# Side-chain changes in a minibinder against a tail assembly chaperone

This site on a tail assembly chaperone poses a mixed chemical problem: a phenylalanine-rich stretch lies alongside acidic helical surface and loops with exposed backbone. A binder must cover the aromatic rings without stranding the polar groups around them. The starting design is a helical minibinder of 87 residues.

Target sequence: MATDYTTPEGQVRLIIGDLDEGKRLFGDSELQGFLKLCNGSIKRAAADALDTIASSEALLSKKITTQDRSADGPAVADALRKHAEALRKRAAEEEAEANEDPFFEAFNFTPARSAEGEEAR

Starting binder sequence: SNNFLKKAAALKSKKEIMEIFLEVEEEVKQAAISLYAMRKEGFDEKLAKEAFREVLEKNLEIVKLFPERPRAQYIIAIIEKGLKKLQ

The two are predicted to dock like this:
Amino acid sequence: MATDYTTPEGQVRLIIGDLDEGKRLFGDSELQGFLKLCNGSIKRAAADALDTIASSEALLSKKITTQDRSADGPAVADALRKHAEALRKRAAEEEAEANEDPFFEAFNFTPARSAEGEEAR
Amino acid sequence: SNNFLKKAAALKSKKEIMEIFLEVEEEVKQAAISLYAMRKEGFDEKLAKEAFREVLEKNLEIVKLFPERPRAQYIIAIIEKGLKKLQ
Repeated sequence: MATDYTTPEGQVRLIIGDLDEGKRLFGDSELQGFLKLCNGSIKRAAADALDTIASSEALLSKKITTQDRSADGPAVADALRKHAEALRKRAAEEEAEANEDPFFEAFNFTPARSAEGEEAR
Repeated sequence: SNNFLKKAAALKSKKEIMEIFLEVEEEVKQAAISLYAMRKEGFDEKLAKEAFREVLEKNLEIVKLFPERPRAQYIIAIIEKGLKKLQ
């Protein structure tokens, strides 16, 4: 059974290239943690995961030995950080684009104070 | 069944309920943006729509635990309209 790439966790795995089920860099619970910290933003969660790899000797070493055997650590870490920055930029662009589509814009809930109505009853 | 969930919901403070609504709103918003991005990138739209439907259905159940709250009624209306349009 392959990873379900329609789930938020699966989409993060696809973006960061954590696809080898036998040598995963992150478990599902760790990806769920990134998603929680990023309020469900898949690209921002993926960016945080890439930054975590770039800052961890253990994860960076594991990525090099399983996925890129010719690179040195500092160059790989720098590339991961640049990828993370690009993902955050794309996340902001996609949010702006989705806000122009009536179907997707509907899920930009108004601020709670204006919609709550508790002071009015 | 949902009797346990209703009892747990009855114990929540107003602040805790508003935090739950904020979490629902953010999860639904991000799932909608993900569906948009997957459609733009040409991923399997049927699977992406089903994943979004599942997020909507899960969060609808949560918000329906507080049906007397005007904020919950607002969120429910938006989610139900979205589920209808996904048909």

All structures and binding outcomes here are computed predictions, and none comes from an experiment. Each variant is built on and compared with the working design, the best one up to that point. Changed positions always belong to the binder.

## Y to R at position 36

Arginine here is strongly disfavored by the calculation. Binder Y36, in helix 2, hydrogen bonds to target E97 and rests against target A98 and F104, whereas the variant cannot be placed reliably. Although arginine could pair with a glutamate, it probably cannot replace the ring's flat packing surface.

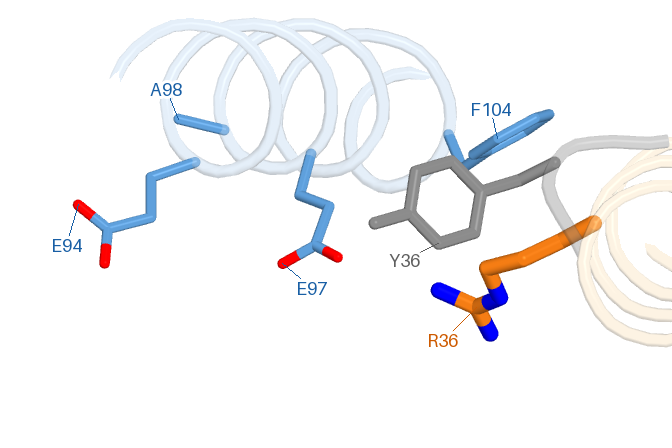
Y to R at position 36 near target E94, E97, A98 and F104, with the old side chain gray, the new one orange and target residues blue. Throughout, dashed lines are the polar contacts of just the one model drawn; the text counts only contacts that most of the models share.

## S to N at position 34, L to M at 35, K to E at 40 and E to K at 54

Together these changes are predicted to be helpful, and they enter the working design. In helix 2, binder S34 only grazes target I42, while the longer N34 lies against it and hydrogen bonds to the backbone of target G40. Binder M35 keeps leucine's contact with target F104, and position 40 gives up its salt bridge to target E97.

In helix 3, binder K54 forms a salt bridge with target D4 and a hydrogen bond with target T6, where glutamate had no lasting partner. Elsewhere, binder A37 meets target E94, and binder R39 pairs with target D101. The new polar contacts plausibly outweigh the lost one, but no single change can be credited.

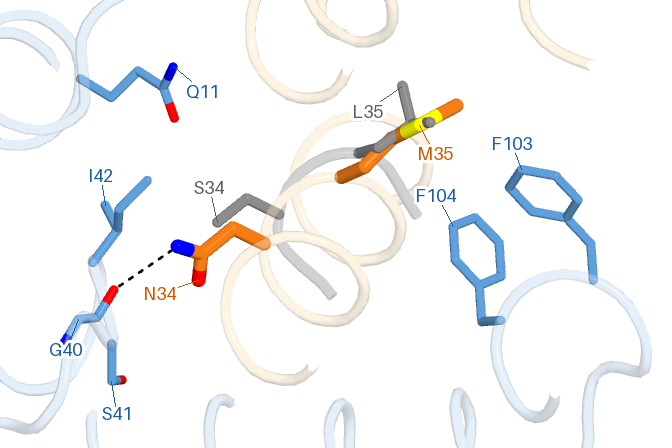
S to N at position 34 and L to M at 35, with target G40, I42 and F104.

## A to S at position 37, E to P at 40, E to P at 41 and R to P at 71

This combination is expected to reduce affinity sharply, and it yields no dependable complex. In the working design, binder A37 touches target E94, binder E41 pairs with target K43, and binder R71 hydrogen bonds to the backbone of target T110. Proline lacks the amide hydrogen that a helix uses, so the prolines are plausible causes, though none is tested alone.

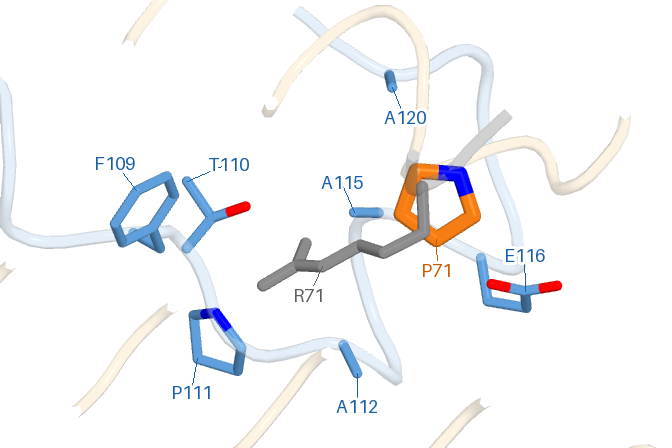
R to P at position 71, laid onto the earlier design's pose, with target T110, P111 and A112.

## E to F at position 50, F to L at 52, Y to F at 74 and I to G at 75

The calculation heavily disfavors this set and leaves its placement uncertain. Binder E50 has little contact to lose, but binder F52 covers target F103 and F107, and binder Y74 and I75 sit against target F109. The changes trim this nonpolar surface, remove the tyrosine hydroxyl near target T110 and put flexible glycine in helix 4. Any of these could contribute.

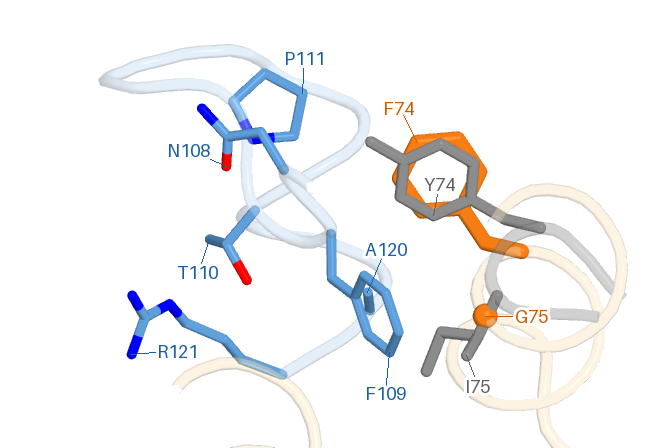
Y to F at position 74 and I to G at 75, with target F109 and T110.

## Q to L at position 30

Leucine is predicted to be harmful here. Binder Q30 lies along target G40 and S41, while L30 contacts target N39 instead. Binder E40 also comes near the like-charged target E97, and binder R39 loses its salt bridge. A polar amide may suit the exposed backbone of this target loop better than a hydrocarbon does.

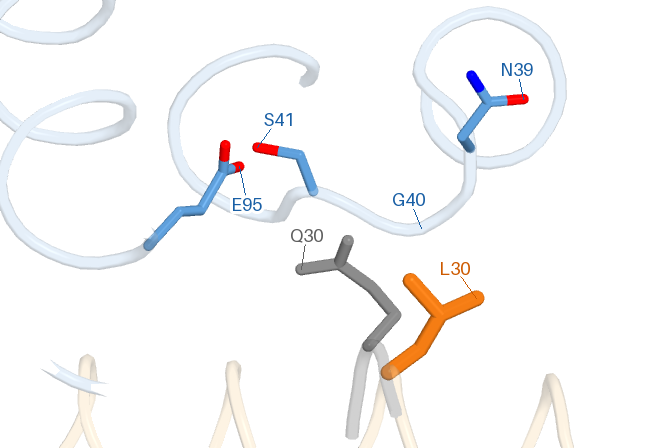
Q to L at position 30, with target N39, G40 and S41.

## E to N at position 40

This change is predicted to be harmless but no help, so the working design keeps E40. The glutamate has no persistent target contact, and asparagine only brushes target R90, E94 and E97, which suggests a peripheral position. The salt bridge from binder R39 to target D101 disappears at no evident cost.

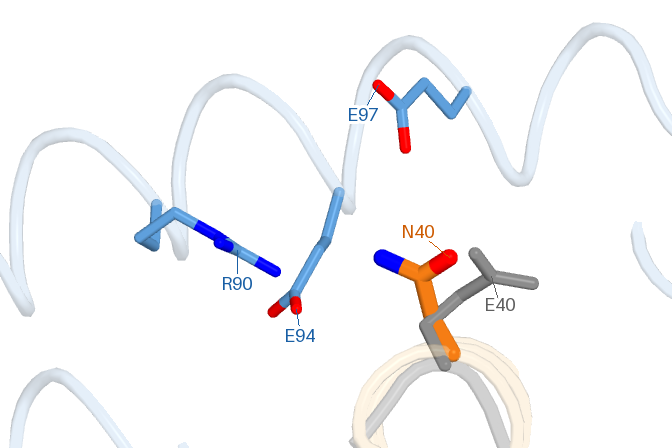
E to N at position 40, with target R90, E94 and E97.

## Q to A at position 30, A to K at 37, L to K at 47 and A to E at 51

A large loss of affinity is expected from these changes, and no reliable binding mode emerges. Binder A37 and A51 sit against target E94 and T6 respectively, where long charged side chains may not fit. The variant also shortens binder Q30 beside target G40 and puts a charge at position 47, near target Y5. The effects cannot be separated.

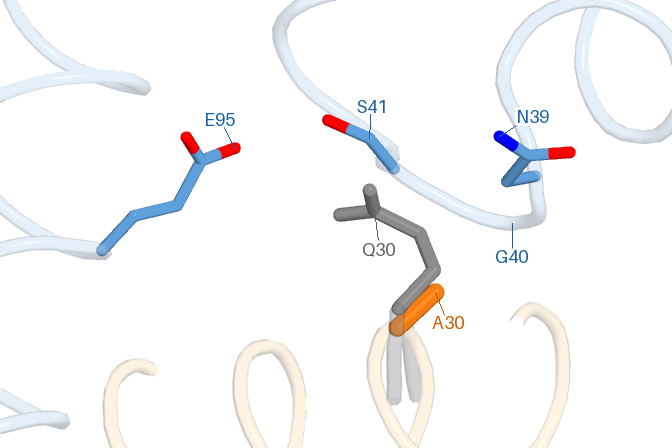
Q to A at position 30, with target N39, G40, S41 and E95.

## A to W at position 32

Tryptophan is predicted to be very harmful. Binder A32 lies directly against target F107, and with W32 the complex has no well-defined arrangement. The small methyl group probably lets helix 2 approach the target ring, leaving no room for an indole.

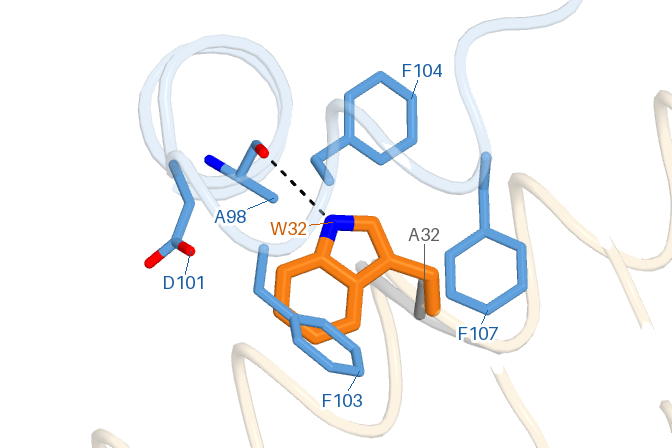
A to W at position 32, with target F103, F104 and F107.

## Y to H at position 36, L to K at 47, E to R at 57 and R to I at 71

This variant is strongly disfavored by the calculation, which finds no convincing placement for it. Binder L47 and E57 have little or no target contact beforehand. By contrast, binder Y36 touches target E94, E97, A98 and F104, and binder R71 engages target T110 and A112, so their replacement is the likelier cause.

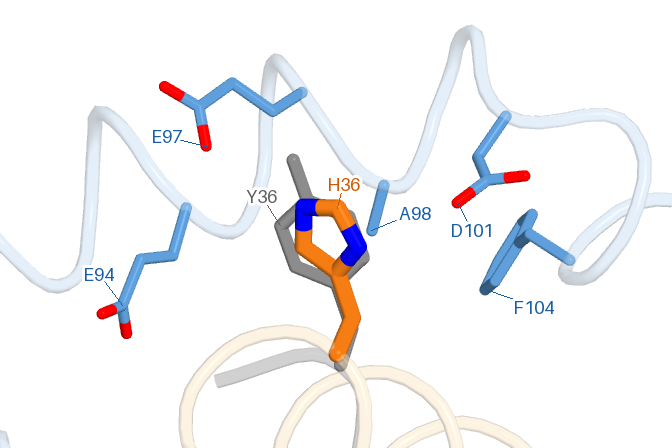
Y to H at position 36, with target E94, E97, A98 and F104.

## I to T at position 78

Threonine is expected to enhance affinity and is carried forward. At this helix 4 position, both side chains contact target F107 and F109, and the variant loses the salt bridge from binder R39 to target D101. Threonine keeps isoleucine's branched shape in a smaller, more polar form, but the contacts do not explain the gain.

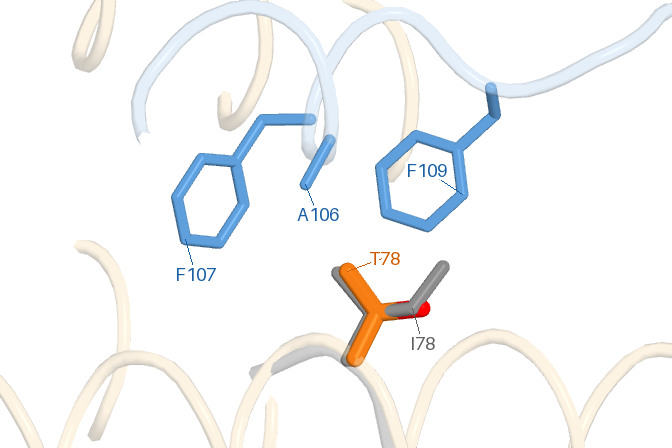
I to T at position 78, with target A106, F107 and F109.

## K to L at position 29

The calculation disfavors leucine by a wide margin. Binder K29 runs alongside target N108, and the variant has no trustworthy bound position. A flexible, charged side chain may suit this polar loop residue better, though that modest contact hardly accounts for so large an effect.

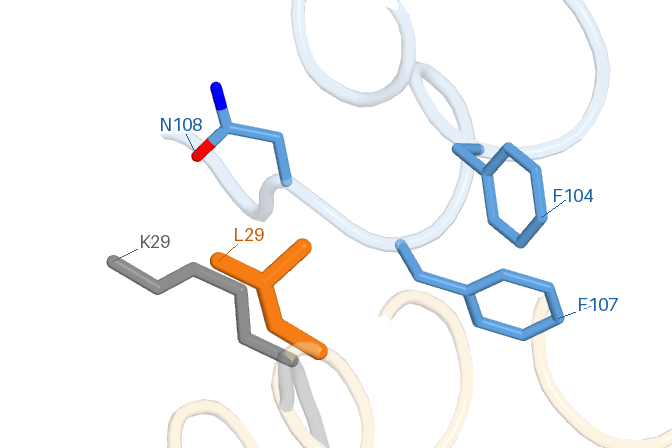
K to L at position 29, with target F104, F107 and N108.

## A to S at position 37

On its own, serine is predicted to be helpful, and it joins the working design. Where alanine simply touches target E94, binder S37 hydrogen bonds to target K43 and E94. The hydroxyl appears to satisfy these charged neighbors with little added bulk. The earlier variant containing S37 therefore probably suffered from its prolines.

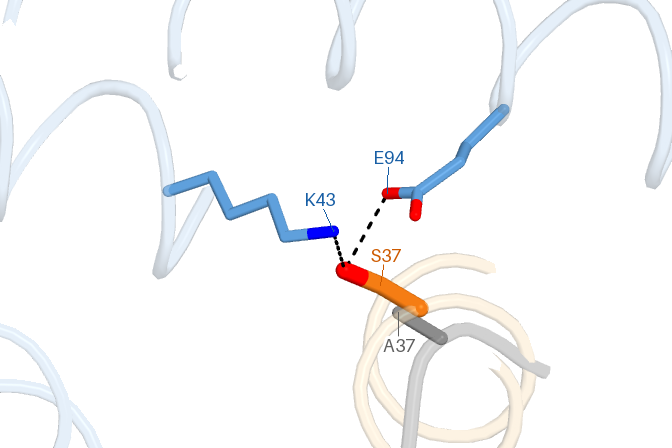
A to S at position 37, with target K43 and E94.

## A to L at position 51

Reduced affinity is expected with leucine. Binder A51 sits against target T6, whereas L51 reaches target T7 and P8. Binder E50 loses target T6 and binder K54 loses its salt bridge to target D4, although binder R39 regains target D101. The extra bulk seems to disturb the fit between helix 3 and the target's N-terminal loop.

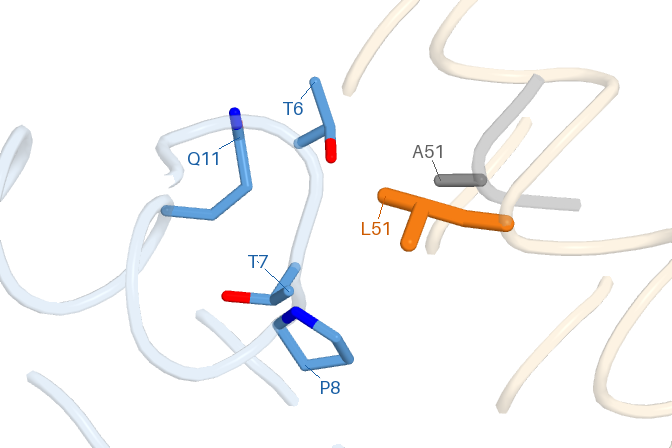
A to L at position 51, with target T6, T7 and P8.

## M to R at position 18, R to F at 39, L to N at 47 and R to H at 71

These changes are predicted to be very harmful. Position 71 trades target T110 and A112 for target A120 and R121, and binder R18, F21, L22 and E25 also gather around target R121. Binder N47 adds contact with target Y5. Meanwhile, position 39 loses target F104, and binder L86 loses target F103. New contacts at the target's C-terminal tip apparently do not repay those lost in and beside the aromatic stretch.

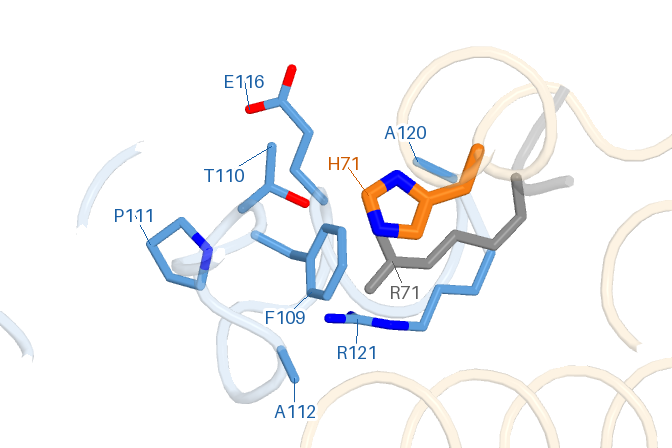
R to H at position 71, with target T110, A112, A120 and R121.

## R to I at position 71

Isoleucine alone is strongly disfavored by the calculation. Binder R71 hydrogen bonds to the backbone of target T110 and touches target A112, while I71 engages target E116 and the binder shifts. Despite new contacts from binder E25 and K29, binder V28, A32 and M35 separate from target F109, F107 and F104 respectively. Arginine may thus keep the wider interface aligned, consistent with the poor predictions for every variant that replaces it.

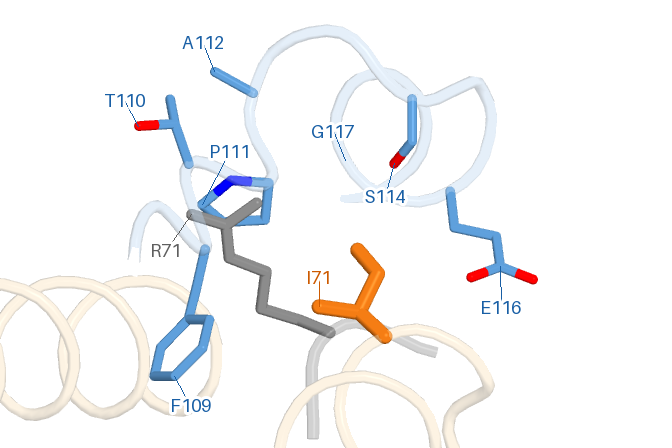
R to I at position 71, with target T110, A112 and E116.

## T to K at position 78

Lysine is expected to reduce affinity greatly. Binder T78 contacts target F107 and F109. K78 stays on target F109 but leaves F107, touching target A106 and hydrogen bonding to the backbone of target E105 and N108. Binder K29, M35 and Y36 lose target N108, F104 and A98 respectively. The long, charged chain probably disrupts packing that the more compact isoleucine and threonine both allow.

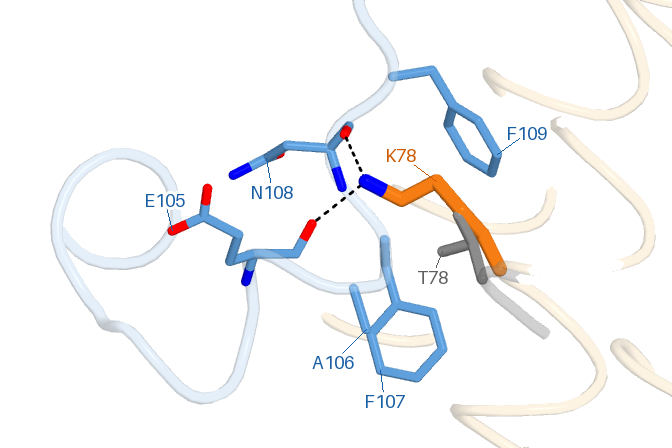
T to K at position 78, with target E105, F107, N108 and F109.

## Y to E at position 36

Glutamate is predicted to be severely harmful, and the variant has no reliable placement. It removes the ring that meets target A98 and F104 and would put negative charge beside target E94 and E97. Because arginine also fares badly here, losing the tyrosine is a likelier common explanation than charge alone.

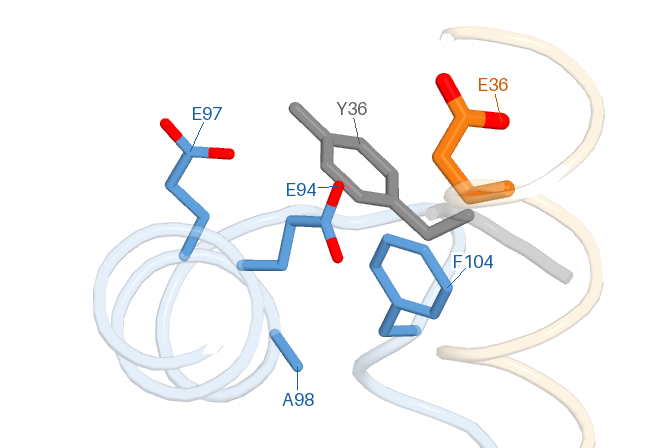
Y to E at position 36, with target E94, E97, A98 and F104.

## The final design and what the target wants

The best design overall carries S to N at position 34, L to M at 35, A to S at 37, K to E at 40, E to K at 54 and I to T at 78. The calculation strongly favors it over the start and models its interface with confidence.

Final binder sequence: SNNFLKKAAALKSKKEIMEIFLEVEEEVKQAAINMYSMREEGFDEKLAKEAFRKVLEKNLEIVKLFPERPRAQYIIATIEKGLKKLQ

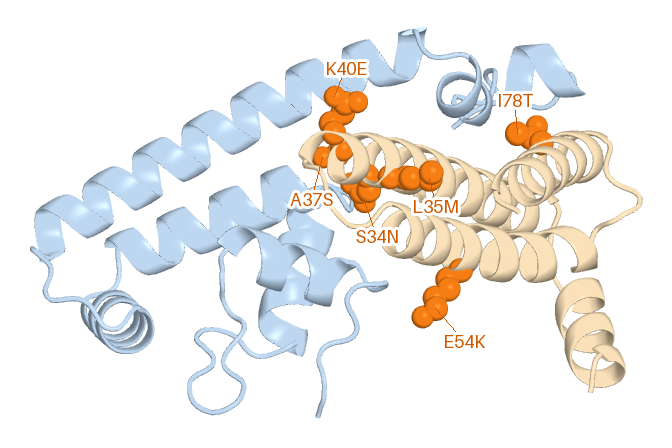
The whole final complex, with the target pale blue, the binder pale orange and side chains that differ from the start as orange spheres.

The predictions favor close, largely nonpolar coverage of target F103, F104, F107 and F109, supplied by binder V28, A32, M35, Y36, F52, Y74 and I75. Single changes support tyrosine at 36, arginine at 71, lysine at 29, glutamine at 30 and compact threonine at 78. Beside target K43 and E94, a small hydroxyl at 37 is preferred. An amide at 34 for the target's G40 backbone and a positive charge at 54 for target D4 are favored only as part of a group.

The predictions argue against bulk at 32 and 51, leucine at 29 and 30, charge at 36 and lysine at 78, and less directly against proline or glycine within the helices. They favor added polar contacts where the packing against the target's phenylalanines stays intact.